# Designing an antibody against a helical patch on an SDR oxidoreductase

A tyrosine, the only one in the target sequence, sits on a helix among small, aliphatic and charged neighbours. The target is an SDR family NAD(P)-dependent oxidoreductase from Actinomycetes, possibly just one domain of it, and the binder is an antibody Fv. All structures and effects here are model predictions, and real binding may differ.

Target: MKIEGASSIVTGGAGGFGEAMVRRLVGAGSKVVIAGLAEDRGKALADYLGDAARFVLTDVTNEESVGAAVAAASELGPLRVAVIVHGGPAAGAQPQWRALPACDL

Starting design: VH: QVQLVQSGAEVKKPGSSVKVSCKASGGLSRDESVSWVRQAPGQGLEWMGGIIPKRGTANYAQKFQGRVTITADESTSTAYMELSSLRSEDTAVYYCARGPKGGGYPWLAGVWGQGTMVTVSS VL: QSVLTQPPSVSGAPGQRVTISCTGGNSDIDDGLFVHWYQQLPGAAPKLLIYGENLRPSGVPDRFSGSQSGTSASLAITGLQADDEADYYCQSVDILERIFFFGGGTQLTVL

Computed backbone of the complex, before any changes:
């Protein structure tokens, strides 16, 4: 899969597993929207990563809010990856999900 | 191959300043970090601060805020660390370290200079 | 603020497996912060050994690995060799405070 020059969106991307995914996608050459409700940490992570990442305050239960995050990702490049992170990193039994339809290779 | 070559050892008196240079022989792009880490004799590593030229101002550890100035000269591919108001406790080896261009760990200390011994004595 | 605690020393015989712990005193590791590991051979500058989730720079053999659970991270060295005798430092970053901090270091002795 080619994601260099593309954009990605990671919900719950401001900590735990979501942050690991953000960093991995940036390392692969993607621009990333960090989407979620953890504003302070999300902005700090975006600053830390520089031009490669942008935080967007996103309520995943709100269609307009999700639409804004998708629009922001599309501004950064062709949106090819979406990662949906549920639950916190300490939950243990909580599954981590990707909404990627296998990132059409 | 990228190497970081630092200026030579210095002996300083208390109250003076020292400026250590760090030249990246393969060049230094605006996206690459340079960090400064010191190690007192027999002690561990202590992060002092760093700079990514593209991002503007340097980032400093709170302990050194107000005494340290970190700069980079992109035309000569050289970074500098200046520490003022020196005390005997500042006697240490001072290292520069270079982070990767971009990526998920922009401040990572991937390549290290040889170190510069600074001795502060009266 | 954040403190990374490492054992002052560990030892092992050639061929054995050793681990070096790195324990945060607060939530830094628990919040998904990544712990990086450095090796400092006697008389030398430090060298990056492990970073991120368990990534190795080119030239670092896979017998070096890192892991993280709860407030602790570990560096594991399998197939211990005499040349592994060095000081090892963990490092973490507080993204909110933009603070980089090292553990106190661990001296590895190969018996």

Numbering runs sequentially along each chain. Antibody residues are marked VH or VL, and unmarked residues belong to the target.

At the start, VH Pro106 and VH Trp107 pack against that tyrosine, Tyr48. Salt bridges join VH Lys54 to Asp51, VL Glu53 to Arg24, and VL Arg98 to Asp47. Each trial makes one or more swaps in the reference, the best design so far.

## 1. What does VL Asp28Arg do?

It underperforms in silico. This CDR-L1 aspartate has no steady target contact, and with its charge reversed the model finds no reliable pose. The contacts offer no explanation, and the starting design remains the reference.

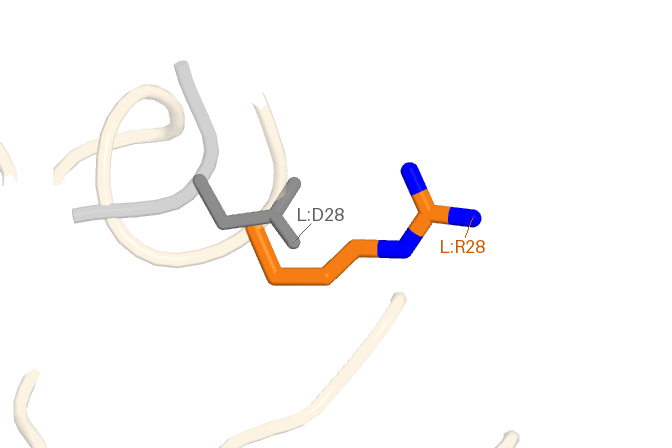
VL Asp28Arg has no target residue near enough to draw; close-ups show old side chains in gray, new ones in orange and target residues in blue. The close-ups each come from a single predicted structure, whose polar contacts are dashed; only those that persist from model to model count as bonds in the text.

## 2. How does VL Leu33Val fare?

The predicted effect is negative. The CDR-L1 leucine only grazes Arg41, yet the valine variant cannot be placed with confidence. Valine branches closer to the backbone, which may disturb the loop. The swap is dropped.

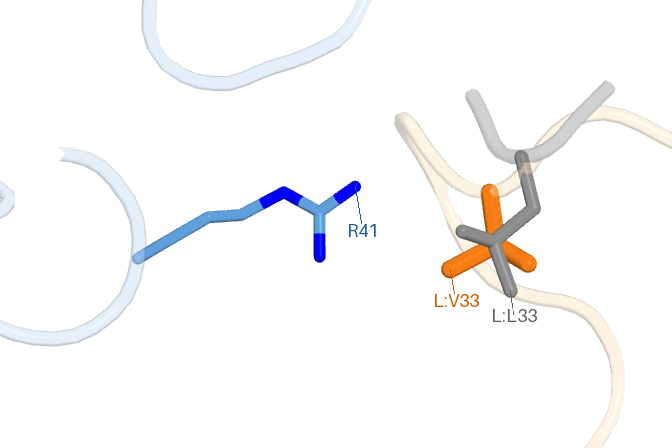
VL Leu33Val is shown with Arg41.

## 3. What comes of VH Gly104Arg, VH Pro106Ser and VL Asp28Arg?

The modelled interaction gets stronger, and the pose shifts. In CDR-H3, VH Gly104 offered a backbone hydrogen bond to Arg23. The arginine instead forms a salt bridge with Asp51 and packs on Asp51 and Ala52, despite the like charge of nearby Lys31.

VH Ser106 keeps the proline's packing on Tyr48 and adds hydrogen bonds to the backbone of Asp47 and Tyr48. Unlike proline, serine has a hydroxyl and a backbone NH, which plausibly suit the exposed carbonyls at a helix end. VL Arg28 makes no steady contact.

Elsewhere, VH Gly102 bonds backbone to backbone with Asp51, and VH Tyr105 moves from Arg23 to Tyr48. VH Lys54 loses its salt bridge, and VH Arg55 its bond to Tyr48. No single swap can take the credit, and all three enter the reference.

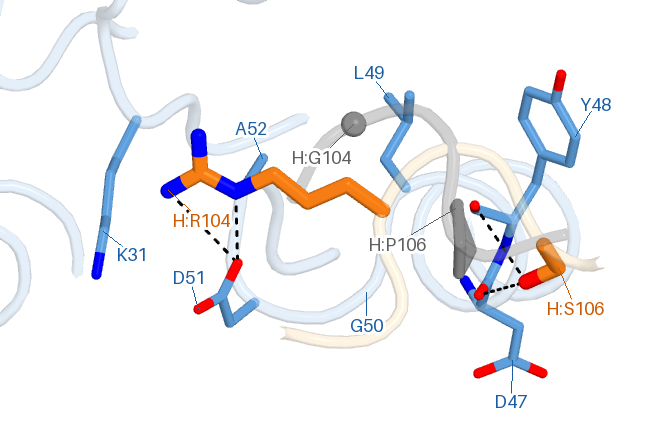
VH Gly104Arg and VH Pro106Ser are shown with Lys31 and the stretch from Asp47 to Ala52.

## 4. What happens with VH Trp107Tyr?

This variant scores above the reference. In the shifted pose, neither ring at this CDR-H3 position touches the target steadily, and VL Ile95 loses its packing on Arg41. The contacts do not explain the gain, but the tyrosine is carried forward.

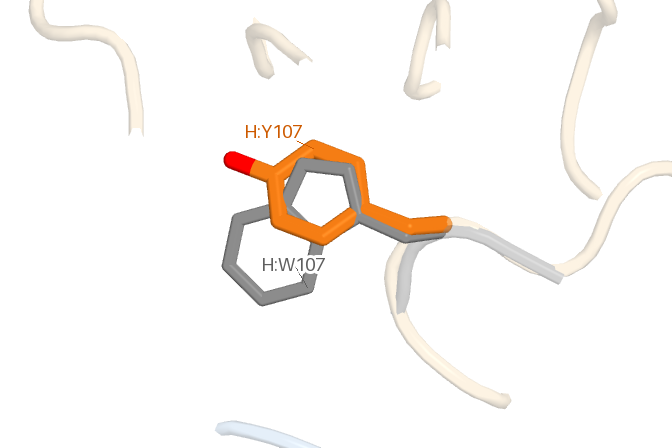
VH Trp107Tyr appears without target residues, as none is close enough.

## 5. What do VL Val93Tyr and VL Leu96Tyr do together?

They are expected to hurt badly. In CDR-L3, VL Val93 packs on Tyr48 and VL Leu96 on Arg41; with both tyrosines, no dependable pose emerges. One or both rings may be too bulky, and neither is kept.

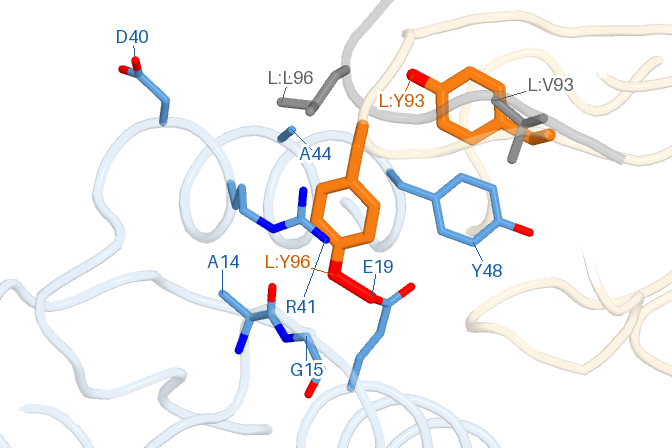
VL Val93Tyr and VL Leu96Tyr are shown with target residues including Glu19, Arg41, Ala44 and Tyr48.

## 6. How do VH Arg104Gln and VL Phe34Asn fare?

The modelled interaction gets much weaker. Neutral VH Gln104 loses the Asp51 salt bridge and touches only Ala52. In CDR-L1, VL Asn34 still meets Arg23 and Tyr48 but gives up the phenylalanine's packing on Leu45 and Leu49. Arg23 also loses its hydrogen bond with VL Leu33 and its salt bridge with VL Glu53. Lost charge pairing and lost hydrophobic cover could each be responsible, and the reference stands.

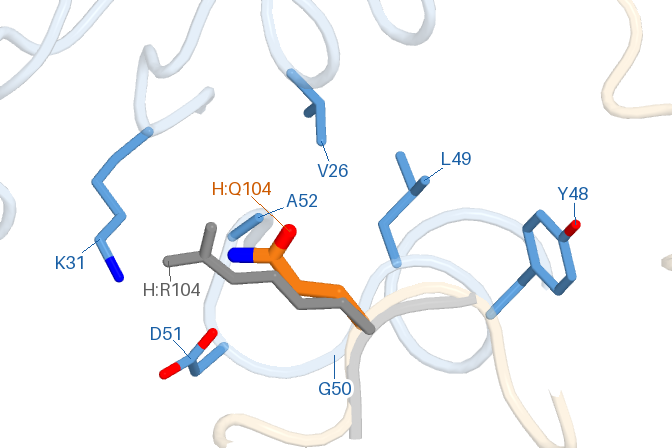
VH Arg104Gln is shown with target residues including Lys31, Asp51 and Ala52.

## 7. What is the effect of VH Tyr105Met?

The predicted effect is strongly negative. Methionine keeps this CDR-H3 position's backbone bond and packing with Tyr48, but not its contact with Leu49. VH Arg104 stops packing on Asp51, while VL Ile95 regains Arg41. The flat ring probably covers this surface and steadies the loop better than a flexible chain, so tyrosine stays.

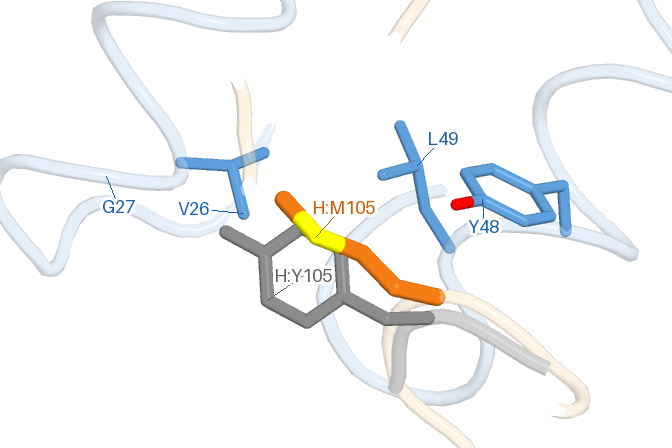
VH Tyr105Met is shown with Val26, Gly27, Tyr48 and Leu49.

## 8. What about VL Leu33Tyr, VL His36Trp and VL Phe100Ile?

The trio scores far below the reference and yields no trustworthy pose. Before the swaps, the VL Leu33 backbone bonds to Arg23, VL His36 in CDR-L1 hydrogen-bonds to Tyr48, and VL Phe100 in CDR-L3 packs on that ring. Tryptophan might crowd Tyr48, but the three effects cannot be separated. The set is discarded.

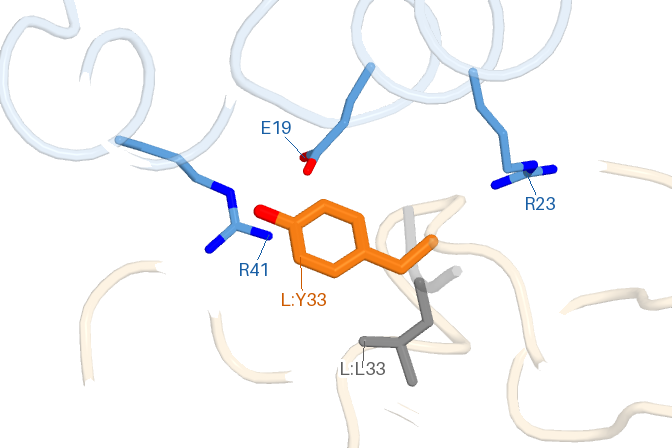
VL Leu33Tyr is shown on the earlier pose with Glu19, Arg23 and Arg41.

## 9. What follows from VL Arg98Lys and VL Phe100Ile?

The pair outperforms the reference in silico and is carried forward. In CDR-L3, lysine keeps the positive charge and the Asp47 salt bridge. Isoleucine gives up the contact with Tyr48, while VL Ile95 picks up Arg41 again. These changes do not clearly explain the gain, though they suggest that trial 8 suffered mainly from its CDR-L1 swaps.

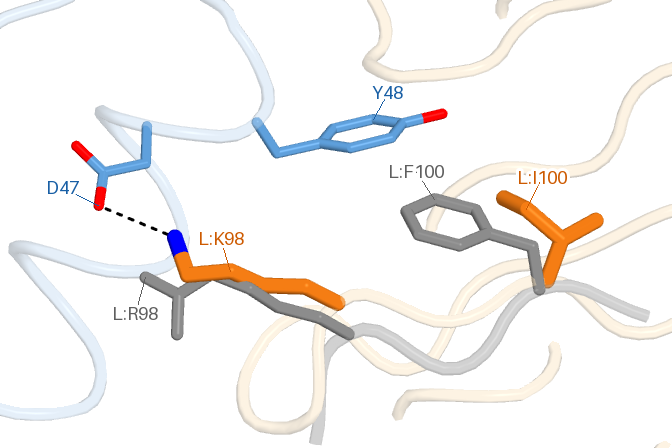
VL Arg98Lys and VL Phe100Ile are shown with Asp47 and Tyr48.

## 10. How do VH Gly103Lys, VH Gly110Asp and VL Leu33Val fare?

Together they underperform by a wide margin in silico. VH Gly103 brushes the target from Asp47 to Gly50, whereas neither new CDR-H3 side chain makes steady contact. VL Val33 packs on Tyr48, losing the leucine's Glu19 packing and backbone bond to Arg23.

VH Gly102 loses its bond to Asp51, and VH Arg55 trades its hold on the Asp47 backbone for a salt bridge. New packing on Tyr48 and Ala20 apparently fails to compensate, and nothing is kept.

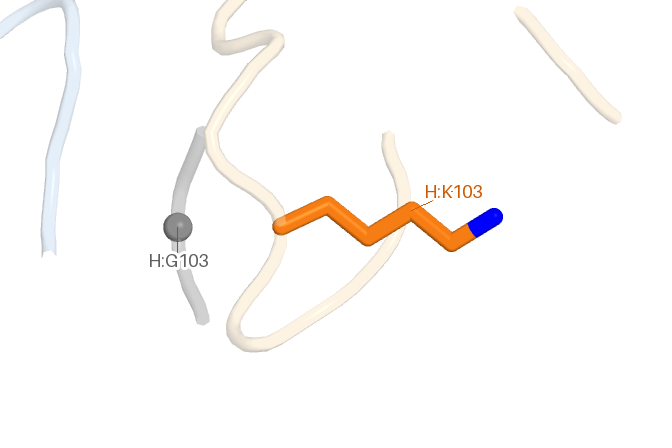
VH Gly103Lys has no target residue near enough to draw.

## 11. What do VH Leu28Ile, VH Ser29Phe and VL Leu33Val do?

The modelled interaction weakens sharply. Neither CDR-H1 position has steady target contact before or after. VL Val33 again leaves Glu19 and Arg23 for Tyr48. VL Asp31 takes over a backbone bond to Arg23, but VH Arg55 and VH Ser106 lose their bonds to Asp47. The valine is the likeliest cause, and the reference is unchanged.

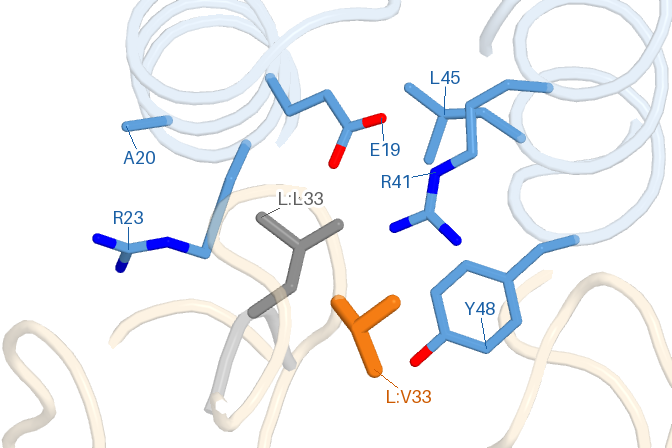
VL Leu33Val is shown with target residues including Glu19, Arg23 and Tyr48.

## 12. What comes of VL Leu33Val with VL Leu55Arg?

This combination scores well below the reference. In CDR-L2, VL Leu55 packs on Gly27; arginine bonds to its backbone and forms a salt bridge with Glu4. However, the pose shifts, VL Val33 moves to Tyr48, and VL Phe34 leaves Leu45 and Leu49. The new polar contacts seem not to repay the lost packing, and both swaps are dropped.

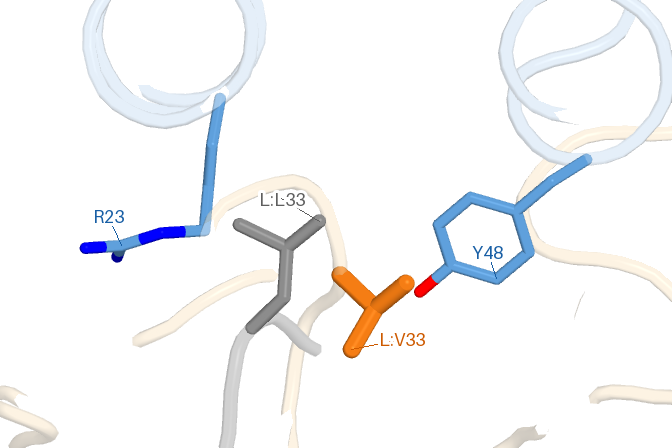
VL Leu33Val is shown with Arg23 and Tyr48, the old binder laid onto the new pose.

## 13. What happens with VH Tyr105Leu and VL Ile95Leu?

A large loss is predicted, with no confident placement on the target. VH Tyr105 covers Tyr48 and Leu49, while VL Ile95 in CDR-L3 lies against Arg41, Ala44, Leu45 and Tyr48. Trial 7 suggests that removing the ring could suffice, though reshaping the isoleucine may contribute. Neither swap is retained.

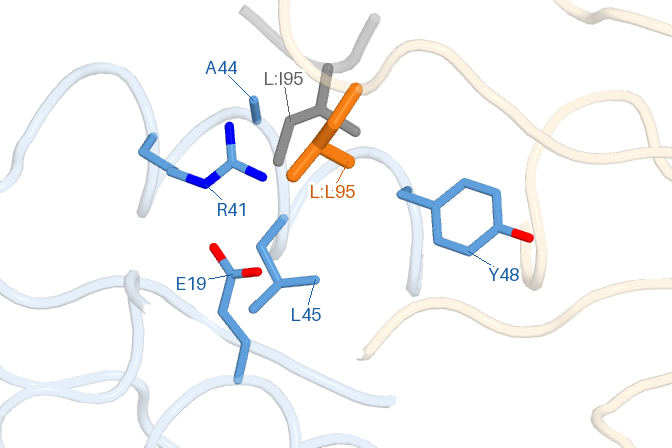
VL Ile95Leu is shown with Glu19, Arg41, Ala44, Leu45 and Tyr48.

## 14. How does VH Leu28Ile with VL Leu33Val fare?

The pair is expected to hurt considerably and is set aside. VH position 28 still has no steady contact, and VL Val33 repeats its move to Tyr48. VL Phe34 loses packing on Leu45 and Tyr48, and VH Ser106 loses a bond to the Tyr48 backbone. The loss in trial 11 therefore does not require VH Ser29Phe.

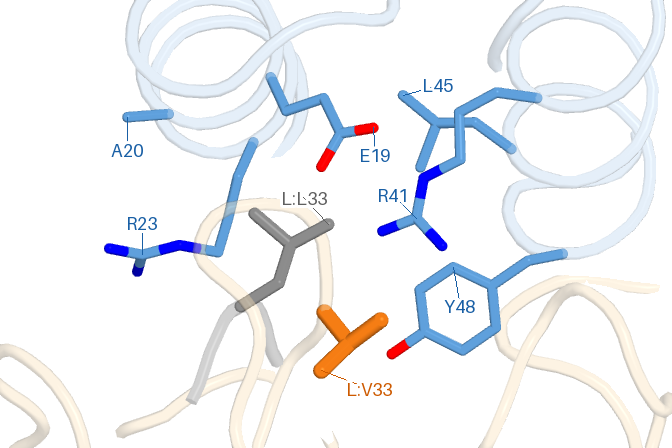
VL Leu33Val is shown with target residues including Arg23, Leu45 and Tyr48.

## 15. What does VL Leu33Trp do?

It scores about level with the reference, which stays. Tryptophan loses the Glu19 packing but preserves the backbone bond to Arg23. Bulk thus seems tolerated here, and backbone position may matter more than touching Glu19.

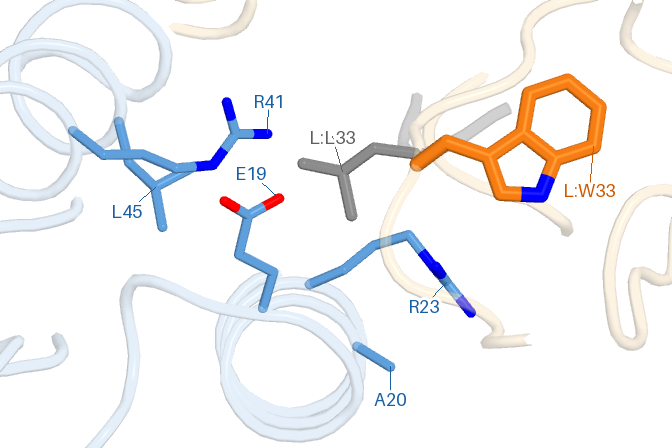
VL Leu33Trp is shown with target residues including Glu19, Ala20 and Arg23.

## 16. What is the effect of VH Gly103Lys with VL Leu33Val?

The predicted effect is heavily negative. VH Lys103 only skims Leu49, Gly50 and Asp51, forming no salt bridge. As in trial 10, VL Val33 abandons Arg23 and VH Gly102 loses its Asp51 bond, so VH Gly110Asp is not needed for that disruption. The lysine's own share remains uncertain, and neither swap is kept.

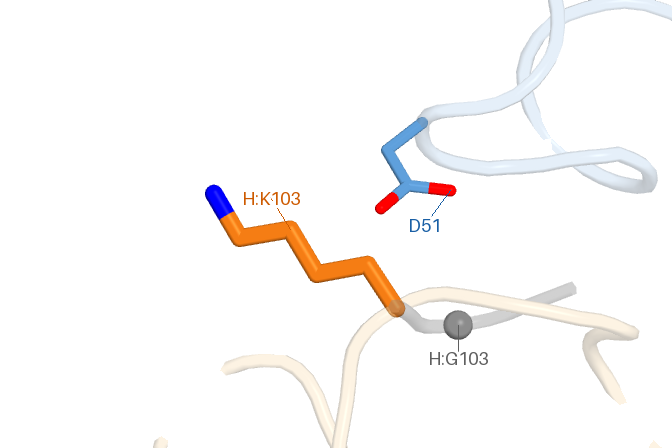
VH Gly103Lys is shown with Asp51.

## What this target wants from a binder

The best design comes from trial 9 and far outperforms the start in silico, with a confidently predicted interface. It carries VH Gly104Arg, Pro106Ser and Trp107Tyr, plus VL Asp28Arg, Arg98Lys and Phe100Ile.

Final design: VH: QVQLVQSGAEVKKPGSSVKVSCKASGGLSRDESVSWVRQAPGQGLEWMGGIIPKRGTANYAQKFQGRVTITADESTSTAYMELSSLRSEDTAVYYCARGPKGGRYSYLAGVWGQGTMVTVSS VL: QSVLTQPPSVSGAPGQRVTISCTGGNSRIDDGLFVHWYQQLPGAAPKLLIYGENLRPSGVPDRFSGSQSGTSASLAITGLQADDEADYYCQSVDILEKIIFFGGGTQLTVL

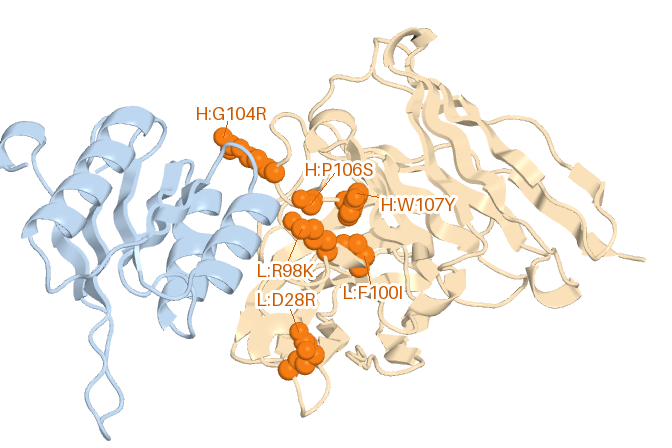
The final complex shows the target in pale blue, the binder in pale orange and side chains that differ from the start as orange spheres.

The predictions favor enclosing Tyr48 and its neighbouring leucines with aromatic rings at VH 105 and VL 34, aliphatic side chains at VL 93 and VL 95, and a hydrogen-bonding histidine at VL 36. Serine at VH 106 and the CDR-H3 backbone bond to the target backbone at the helix end.

Around this core, the favored design pairs charges: VH Arg104 with Asp51, VL Lys98 with Asp47, and VL Glu53 with Arg23 and Arg24. At VL 33, leucine or tryptophan preserves the backbone bond to Arg23.

The predictions disfavor valine at VL 33 and loss of the ring at VH 105. On evidence from combined swaps only, they also caution against bulkier residues at VL 36, 93 and 96, and against giving up VH Arg104 and VL Phe34 together.